Mutational analysis of an antibody Fv against a Paenibacillus XRE-family regulator

The target is a Paenibacillus transcriptional regulator containing an XRE-family HTH domain.

Target sequence: MFGKRLAEVRTNKGLSQYELAERLGFSRAQIANYEQGTREPDFHTLIVFADFFEVSLDYLLGRTEIHEFNANGYQTYTRKELTEREEGFLEEALQVFRKYSSS

Starting Fv, with its heavy and light chains each numbered sequentially: VH: EVQLVQSGAEVKKPGSSVKVSCKASGGTFSDYDISWVRQAPGQGLEWMGAILIGLGEINYAQKFQGRVTITADESTSTAYMELSSLRSEDTAVYYCARLGVDDDTPPYWGQGTLVTVSS VL: NFMLTQPHSVSESPGKTVTISCTRSSGSIGDLYVQWYQQRPGSAPTTVIYEDSKRPSGVPDRFSGSIDSSSNSASLTISGLKTEDEADYYCQSYDTIDREYVFGGGTKLTVL

Co-folded model of the target and the binder:
């Protein structure tokens, strides 16, 4: 799961494995092995990826379908079982919270 | 261009050992994930084990644990697979393959080495 | 620690489309990449699909790969079948628990 999530976020930024490796100080082979699942990253490396791609560790590890990391310390995620009506309510609630949290 | 060139066919007696070589050219050998896969006549592909060259990590299929030894020599860019205590059912074509993929390089296979075990 | 199951054989006429399935026995097929290999008699396997759906240079675009989470399977689809497509086809994935590459049993494609 992690490997495909890494490949997903990398390609969404338009980066080759070589370009990602260069930016973060890895070899292309390390990135390829992480994406193939033949090698697992340590916790430090996971944090490096999560910070670079601005996603949660839970998203990278496949524990959630929400790929956003809220820089304000909040996480936004969609549950598989939420209806469109429930998603709409949560979105409105978040907008209200953001309106008043800066005061 | 990446190429995997294997050693030639061998005829062995039961109880002996065989060592097949796989020379890589092109690319960086330390980046290679080299697998050994065999195919008995009329049968499917059977993974035997792999070596991650730069990491020195070696993994063997449970079926072959204790009989197979995989090594590599970085100075010659060559991987080796040795199978001991040969039996007639070990008669097969033995392939080396780079099964680890990346964006630019799909898996690639050596030409195969026929090992015949006969009395 | 899983198996990949393929049909033993499939056949279809030239010009038609065939789909070869590859079903994963446990865990999710979508967790790791699936590769597809073509093997003609007397030859080494060659890659026709890697990373689920990518084609190597030189592989015709009538070859395609896909993943179906609902049936927990990968599929190789060959459209516009030609007699030269007659071969054995193998799917392959990776087992992160046992750290092993896993092959399907292979499918003989006959072009009638």

All structures and effects on binding described here are computed predictions, not measurements.

1. Light D52Y replaces a CDR-L2 aspartate that forms a salt bridge with target K4. The calculation strongly disfavors the mutation, and the starting design remains the template. The variant cannot be placed reliably on the target, plausibly because a neutral ring cannot supply the charge that paired with the lysine.

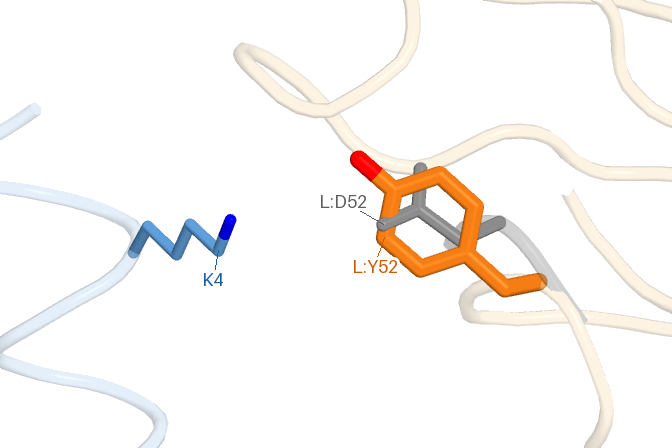
Light D52Y beside target K4, with the old side chain in gray, the new one in orange and the target in blue. Only one of the repeated predictions is pictured each time, with dashes for its possible hydrogen bonds; only those that persist from model to model count as bonds in the text.

2. Heavy V101A trims a CDR-H3 valine that rests against target Q36. The modelled interface improves greatly, and the variant becomes the template. The alanine's backbone hydrogen-bonds to Q36, suggesting that removing the branched side chain lets the main chain approach this polar residue.

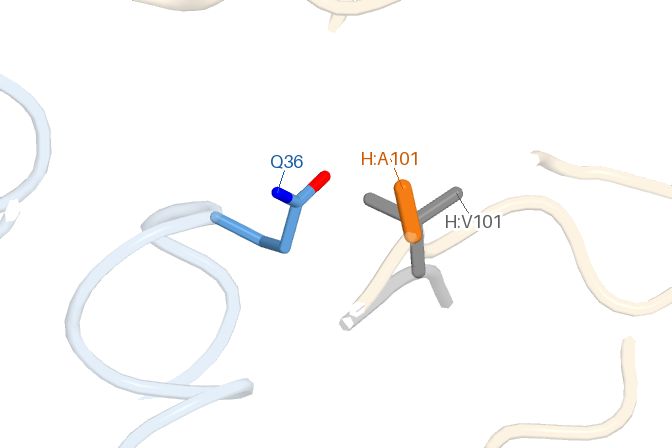
Heavy V101A beside target Q36.

3. Heavy D103H alters a CDR-H3 aspartate that, in the starting complex, forms a salt bridge with target R10 and both hydrogen-bonds to and lies against target Q17. It is predicted to impair binding severely. Histidine only grazes these residues, and heavy D104 loses its salt bridge to target R28. The aspartate probably anchors this stretch of the loop.

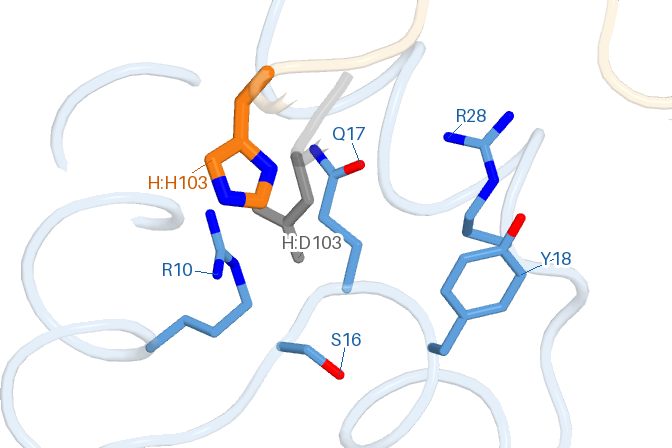
Heavy D103H with target R10, Q17 and R28.

4. Heavy D33N neutralizes a CDR-H1 residue in marginal contact with target T38. The modelled interface deteriorates sharply, leaving no dependable pose. So slight an original contact does not explain the result.

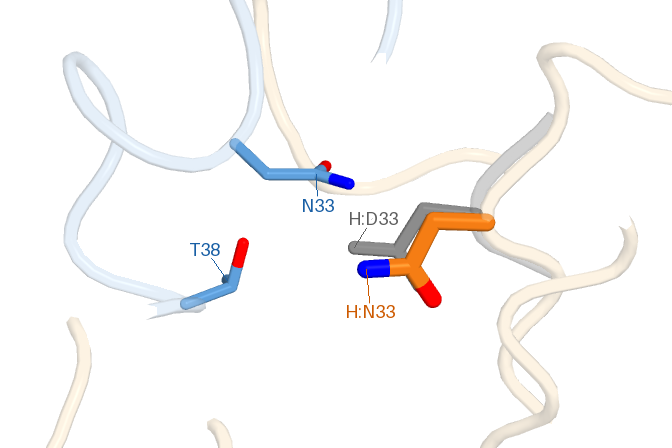
Heavy D33N, superposed on the template's pose, near target N33 and T38.

5. Light D52W puts an indole in place of the carboxylate paired with target K4. This is predicted to be very harmful, and the binding geometry becomes uncertain. As with tyrosine, lost charge is a likely cause, although added bulk could also contribute.

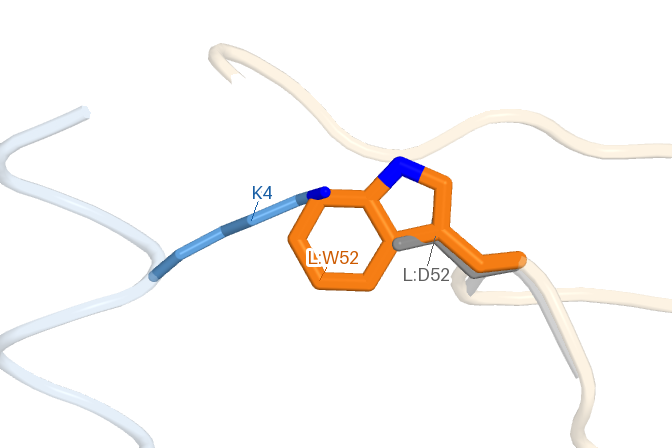
Light D52W, superposed on the template's pose, near target K4.

6. Light L32D introduces an acid in CDR-L1, where leucine lightly brushes target K4, Q36 and G37. It is strongly disfavored by the calculation, which settles on no clear pose. Despite the nearby lysine, a carboxylate may be poorly suited to the backbone oxygens around target G37.

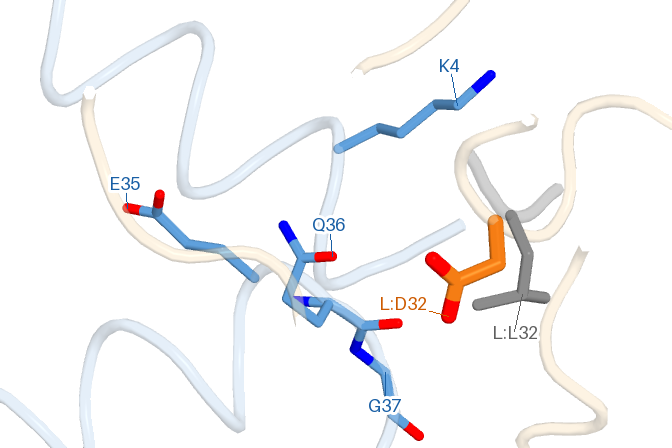
Light L32D, superposed on the template's pose, with target K4, E35, Q36 and G37.

7. Heavy D104E lengthens a CDR-H3 acid that pairs with target R28. The mutation is predicted to improve binding and joins the template. Glutamate keeps the salt bridge and also lies against the arginine, while heavy D31 loses contact with target A29. The extra methylene probably adds reach and packing surface without sacrificing charge.

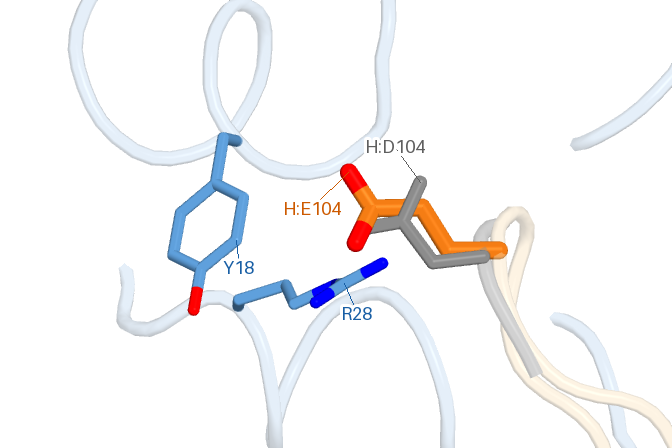
Heavy D104E with target Y18 and R28.

8. Heavy D102E likewise extends a CDR-H3 aspartate, one that both touches and forms a salt bridge with target R28. The modelled interface deteriorates markedly. The glutamate retains the bridge and reaches target A32, but heavy E104 loses its hold on R28, and heavy D103 its bridge to target R10. Extra length here appears to disturb the neighboring acids.

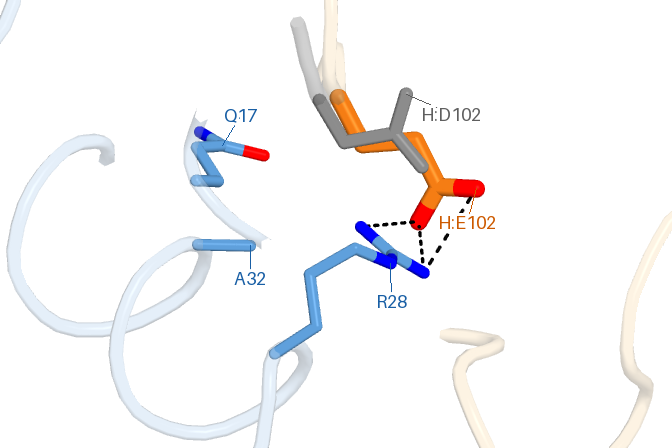
Heavy D102E with target Q17, R28 and A32.

9. This step combines heavy L52D, heavy A101G and light T96S. The CDR-H2 leucine skims target N33 and T38, the alanine's backbone bonds to target Q36, and the CDR-L3 threonine grazes target G37 and E40. The set is disfavored by the calculation. Heavy D52 gains a hydrogen bond to N33, and light R99 one to the T38 backbone, but the bond to Q36 disappears. Glycine may loosen CDR-H3, though no mutation is tested alone.

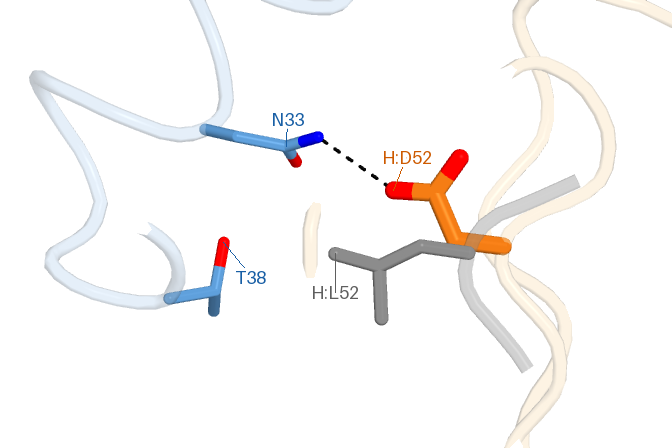
Heavy L52D with target N33 and T38.

10. Heavy D31M, light L32E and light E51Q change residues that respectively form a salt bridge with target R28, rest on target G37 and hydrogen-bond to target Q36. Together they are predicted to be very harmful, and no trustworthy pose emerges. Removing two interacting acids may be responsible, as may placing an acid at light 32, as in step 6.

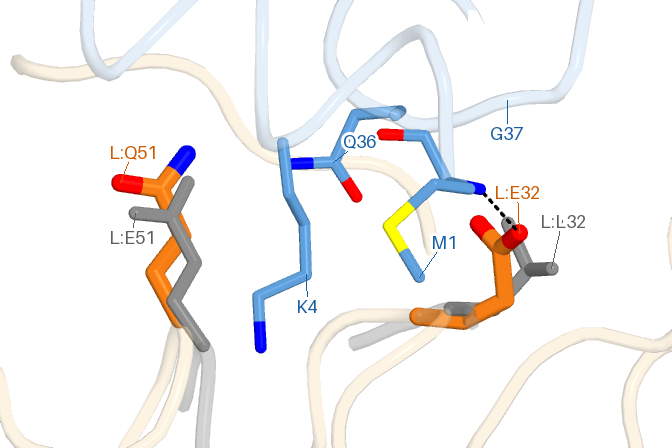
Light L32E and E51Q with target M1, K4, Q36 and G37.

11. Heavy D33Y, heavy A101Q and light T96E are made together. The aspartate lies at the edge of target N33 and T38, the alanine's backbone bonds to target Q36, and the threonine brushes target G37 and E40. The calculation strongly disfavors the combination. Tyrosine meets T38, glutamine keeps the Q36 bond, and glutamate bonds to the backbone of target M1. However, salt bridges from heavy E57 to target R39 and heavy D103 to target R28 are lost, perhaps because the larger side chains displace the loops.

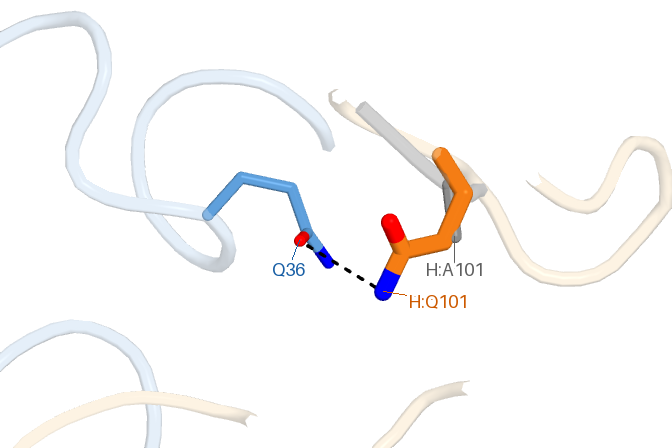
Heavy A101Q beside target Q36.

12. Heavy L52Y, heavy G100V and light L32K replace a leucine that skims target N33 and T38, a CDR-H3 glycine that scarcely reaches target Q36, and a leucine resting on target G37. The modelled interface improves, and all three enter the template. The tyrosine remains peripheral, valine fits against target A32, N33 and Q36, and lysine keeps the G37 contact while adding a hydrogen bond to its backbone. Heavy L55 gains contact with target Q30, and light T96 with target E40, although heavy E57 loses its bridge to target R39. Fuller packing and the new hydrogen bond may both help, but their shares cannot be separated.

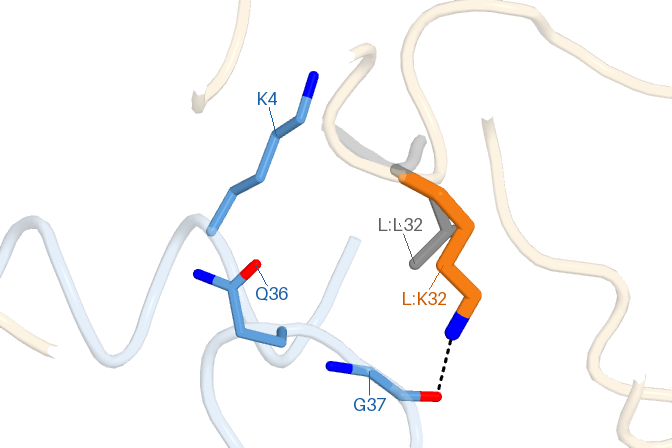
Light L32K with target K4, Q36 and G37.

13. Light K32Y exchanges the lysine bonded to the backbone of target G37 for an aromatic residue. It is predicted to impair binding. Tyrosine still lies against G37 but makes no hydrogen bond, and heavy L55 loses its contacts with target Q30, N33 and R39 as other heavy-chain contacts form. The flexible amine seems better able to reach the backbone carbonyl.

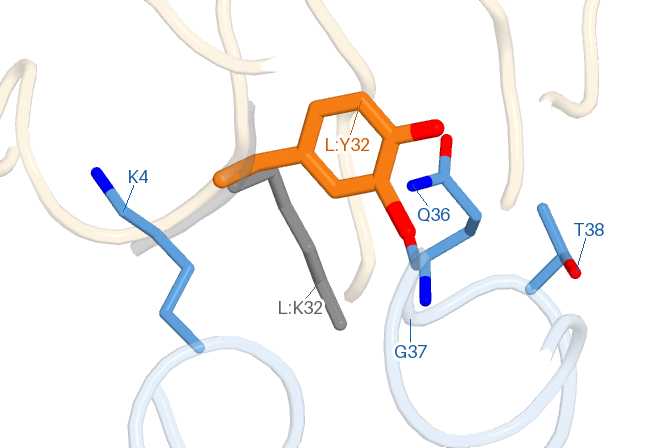
Light K32Y with target K4, Q36, G37 and T38.

14. Heavy I58T, A101V and P106G are combined. The alanine now only grazes target A32 and Q36, while the CDR-H2 isoleucine and CDR-H3 proline make no lasting contact. The modelled interface deteriorates greatly. The new residues hardly engage the target, and although heavy D31 gains a bridge to target R28, heavy E104 loses its own and light K32 loses its bond to target G37. A penalty for valine would agree with step 2, but removing the proline may also relax the loop.

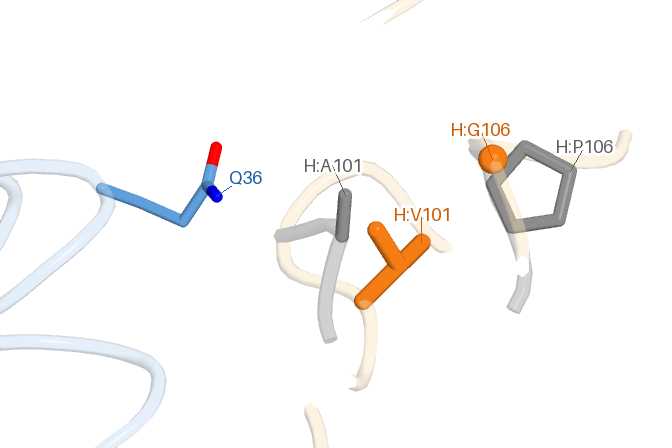
Heavy A101V and P106G with target Q36.

15. Light Y33I replaces a CDR-L1 tyrosine lying against target K4 and Q36. The mutation is predicted to be highly harmful, and the complex cannot be modelled with confidence. A shorter, branched side chain probably cannot reproduce the broad face that the ring offers these two long residues.

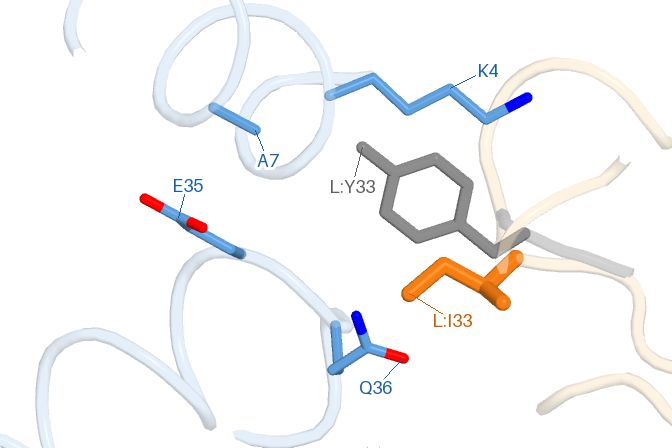
Light Y33I, superposed on the template's pose, with target K4, A7, E35 and Q36.

16. Heavy D103G, heavy E104R and light E51R remove three acids: the first engages target R10, Q17 and R28, the second R28, and the third target Q36. Predicted binding is severely impaired. Both heavy-chain positions disengage, and light R51 pairs with target E35 but sits near R10, while heavy R98 approaches R28. Lost salt bridges and repulsion between arginines are the likely joint cause.

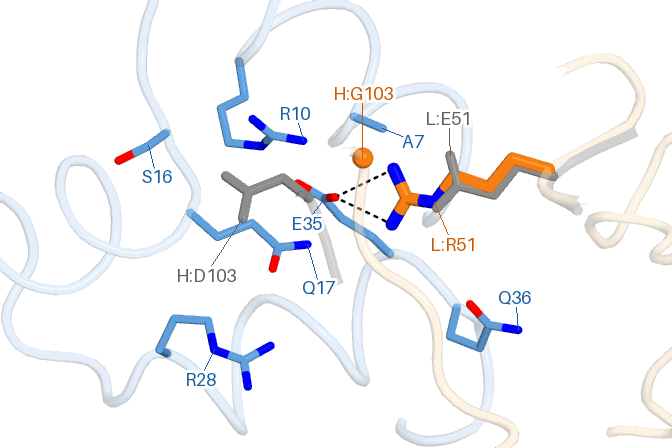
Heavy D103G and light E51R with target R10, Q17, R28, E35 and Q36.

17. Heavy D103K reverses the charge of the residue that bridges target R10 and R28 and hydrogen-bonds to target Q17. It is heavily disfavored by the calculation. Lysine finds no stable partner, and both the heavy E104 bridge to R28 and the light K32 bond to target G37 vanish. Together with step 3, this suggests that the site between the arginines needs a carboxylate.

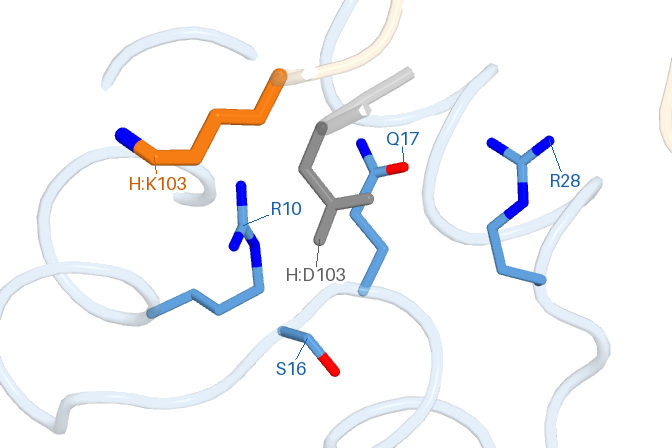
Heavy D103K with target R10, S16, Q17 and R28.

18. Light K32G removes the side chain that touches and hydrogen-bonds to target G37. The modelled interface deteriorates substantially. The Fv shifts on the target, and the glycine's backbone bonds to target R28 instead. The side chain at light 32 thus appears to help fix the orientation of the binder.

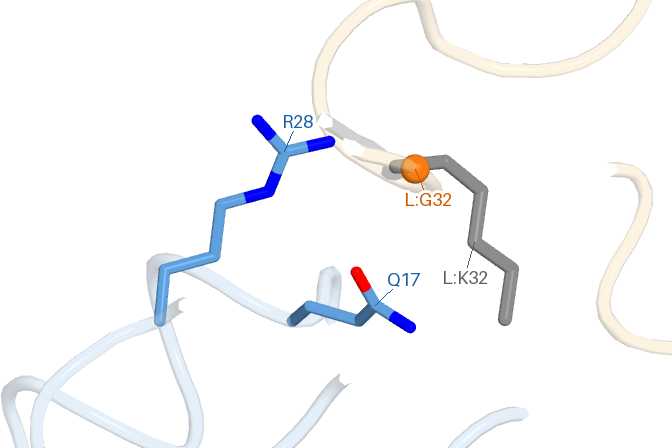
Light K32G, with the template superposed on the variant's pose, near target Q17 and R28.

The best design is the template from step 12, which carries heavy L52Y, G100V, V101A and D104E, and light L32K. Its interface is modelled with confidence, and the calculation favors it strongly over the starting Fv.

Final sequence: VH: EVQLVQSGAEVKKPGSSVKVSCKASGGTFSDYDISWVRQAPGQGLEWMGAIYIGLGEINYAQKFQGRVTITADESTSTAYMELSSLRSEDTAVYYCARLVADDETPPYWGQGTLVTVSS VL: NFMLTQPHSVSESPGKTVTISCTRSSGSIGDKYVQWYQQRPGSAPTTVIYEDSKRPSGVPDRFSGSIDSSSNSASLTISGLKTEDEADYYCQSYDTIDREYVFGGGTKLTVL

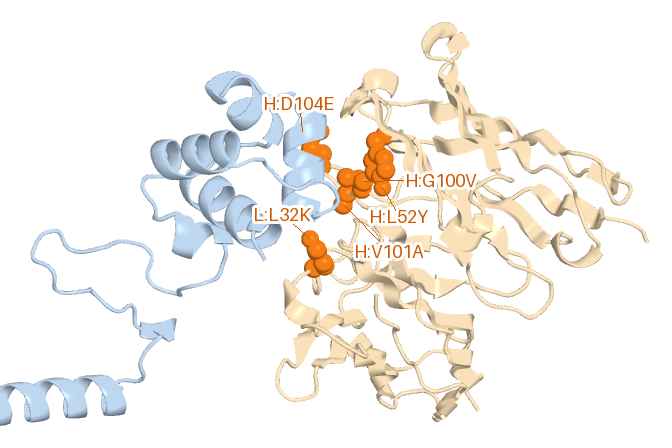
The final complex, with the target in pale blue, the binder in pale orange and side chains that differ from the start as orange spheres.

Against this target, the predictions favor an acidic CDR-H3 facing target R10, Q17 and R28, with side-chain length matched to position: aspartate at heavy 102 and 103, and glutamate at heavy 104. Beside target Q36, alanine is preferred to valine at heavy 101. Valine at heavy 100 covers the target helix at A32, N33 and Q36, although it, like tyrosine at heavy 52, is supported only as part of a combination.

On the light chain, the predictions favor aspartate at 52 to pair with target K4, tyrosine at 33 to lie against target K4 and Q36, and lysine at 32 to reach the backbone of target G37. They disfavor aromatic residues at light 52, an acid, tyrosine or glycine at light 32, positive charge facing the target's R10 and R28, and replacement of heavy D33, despite its slight direct contact. New local contacts tend not to be rewarded when the salt bridges of CDR-H3 are lost alongside them.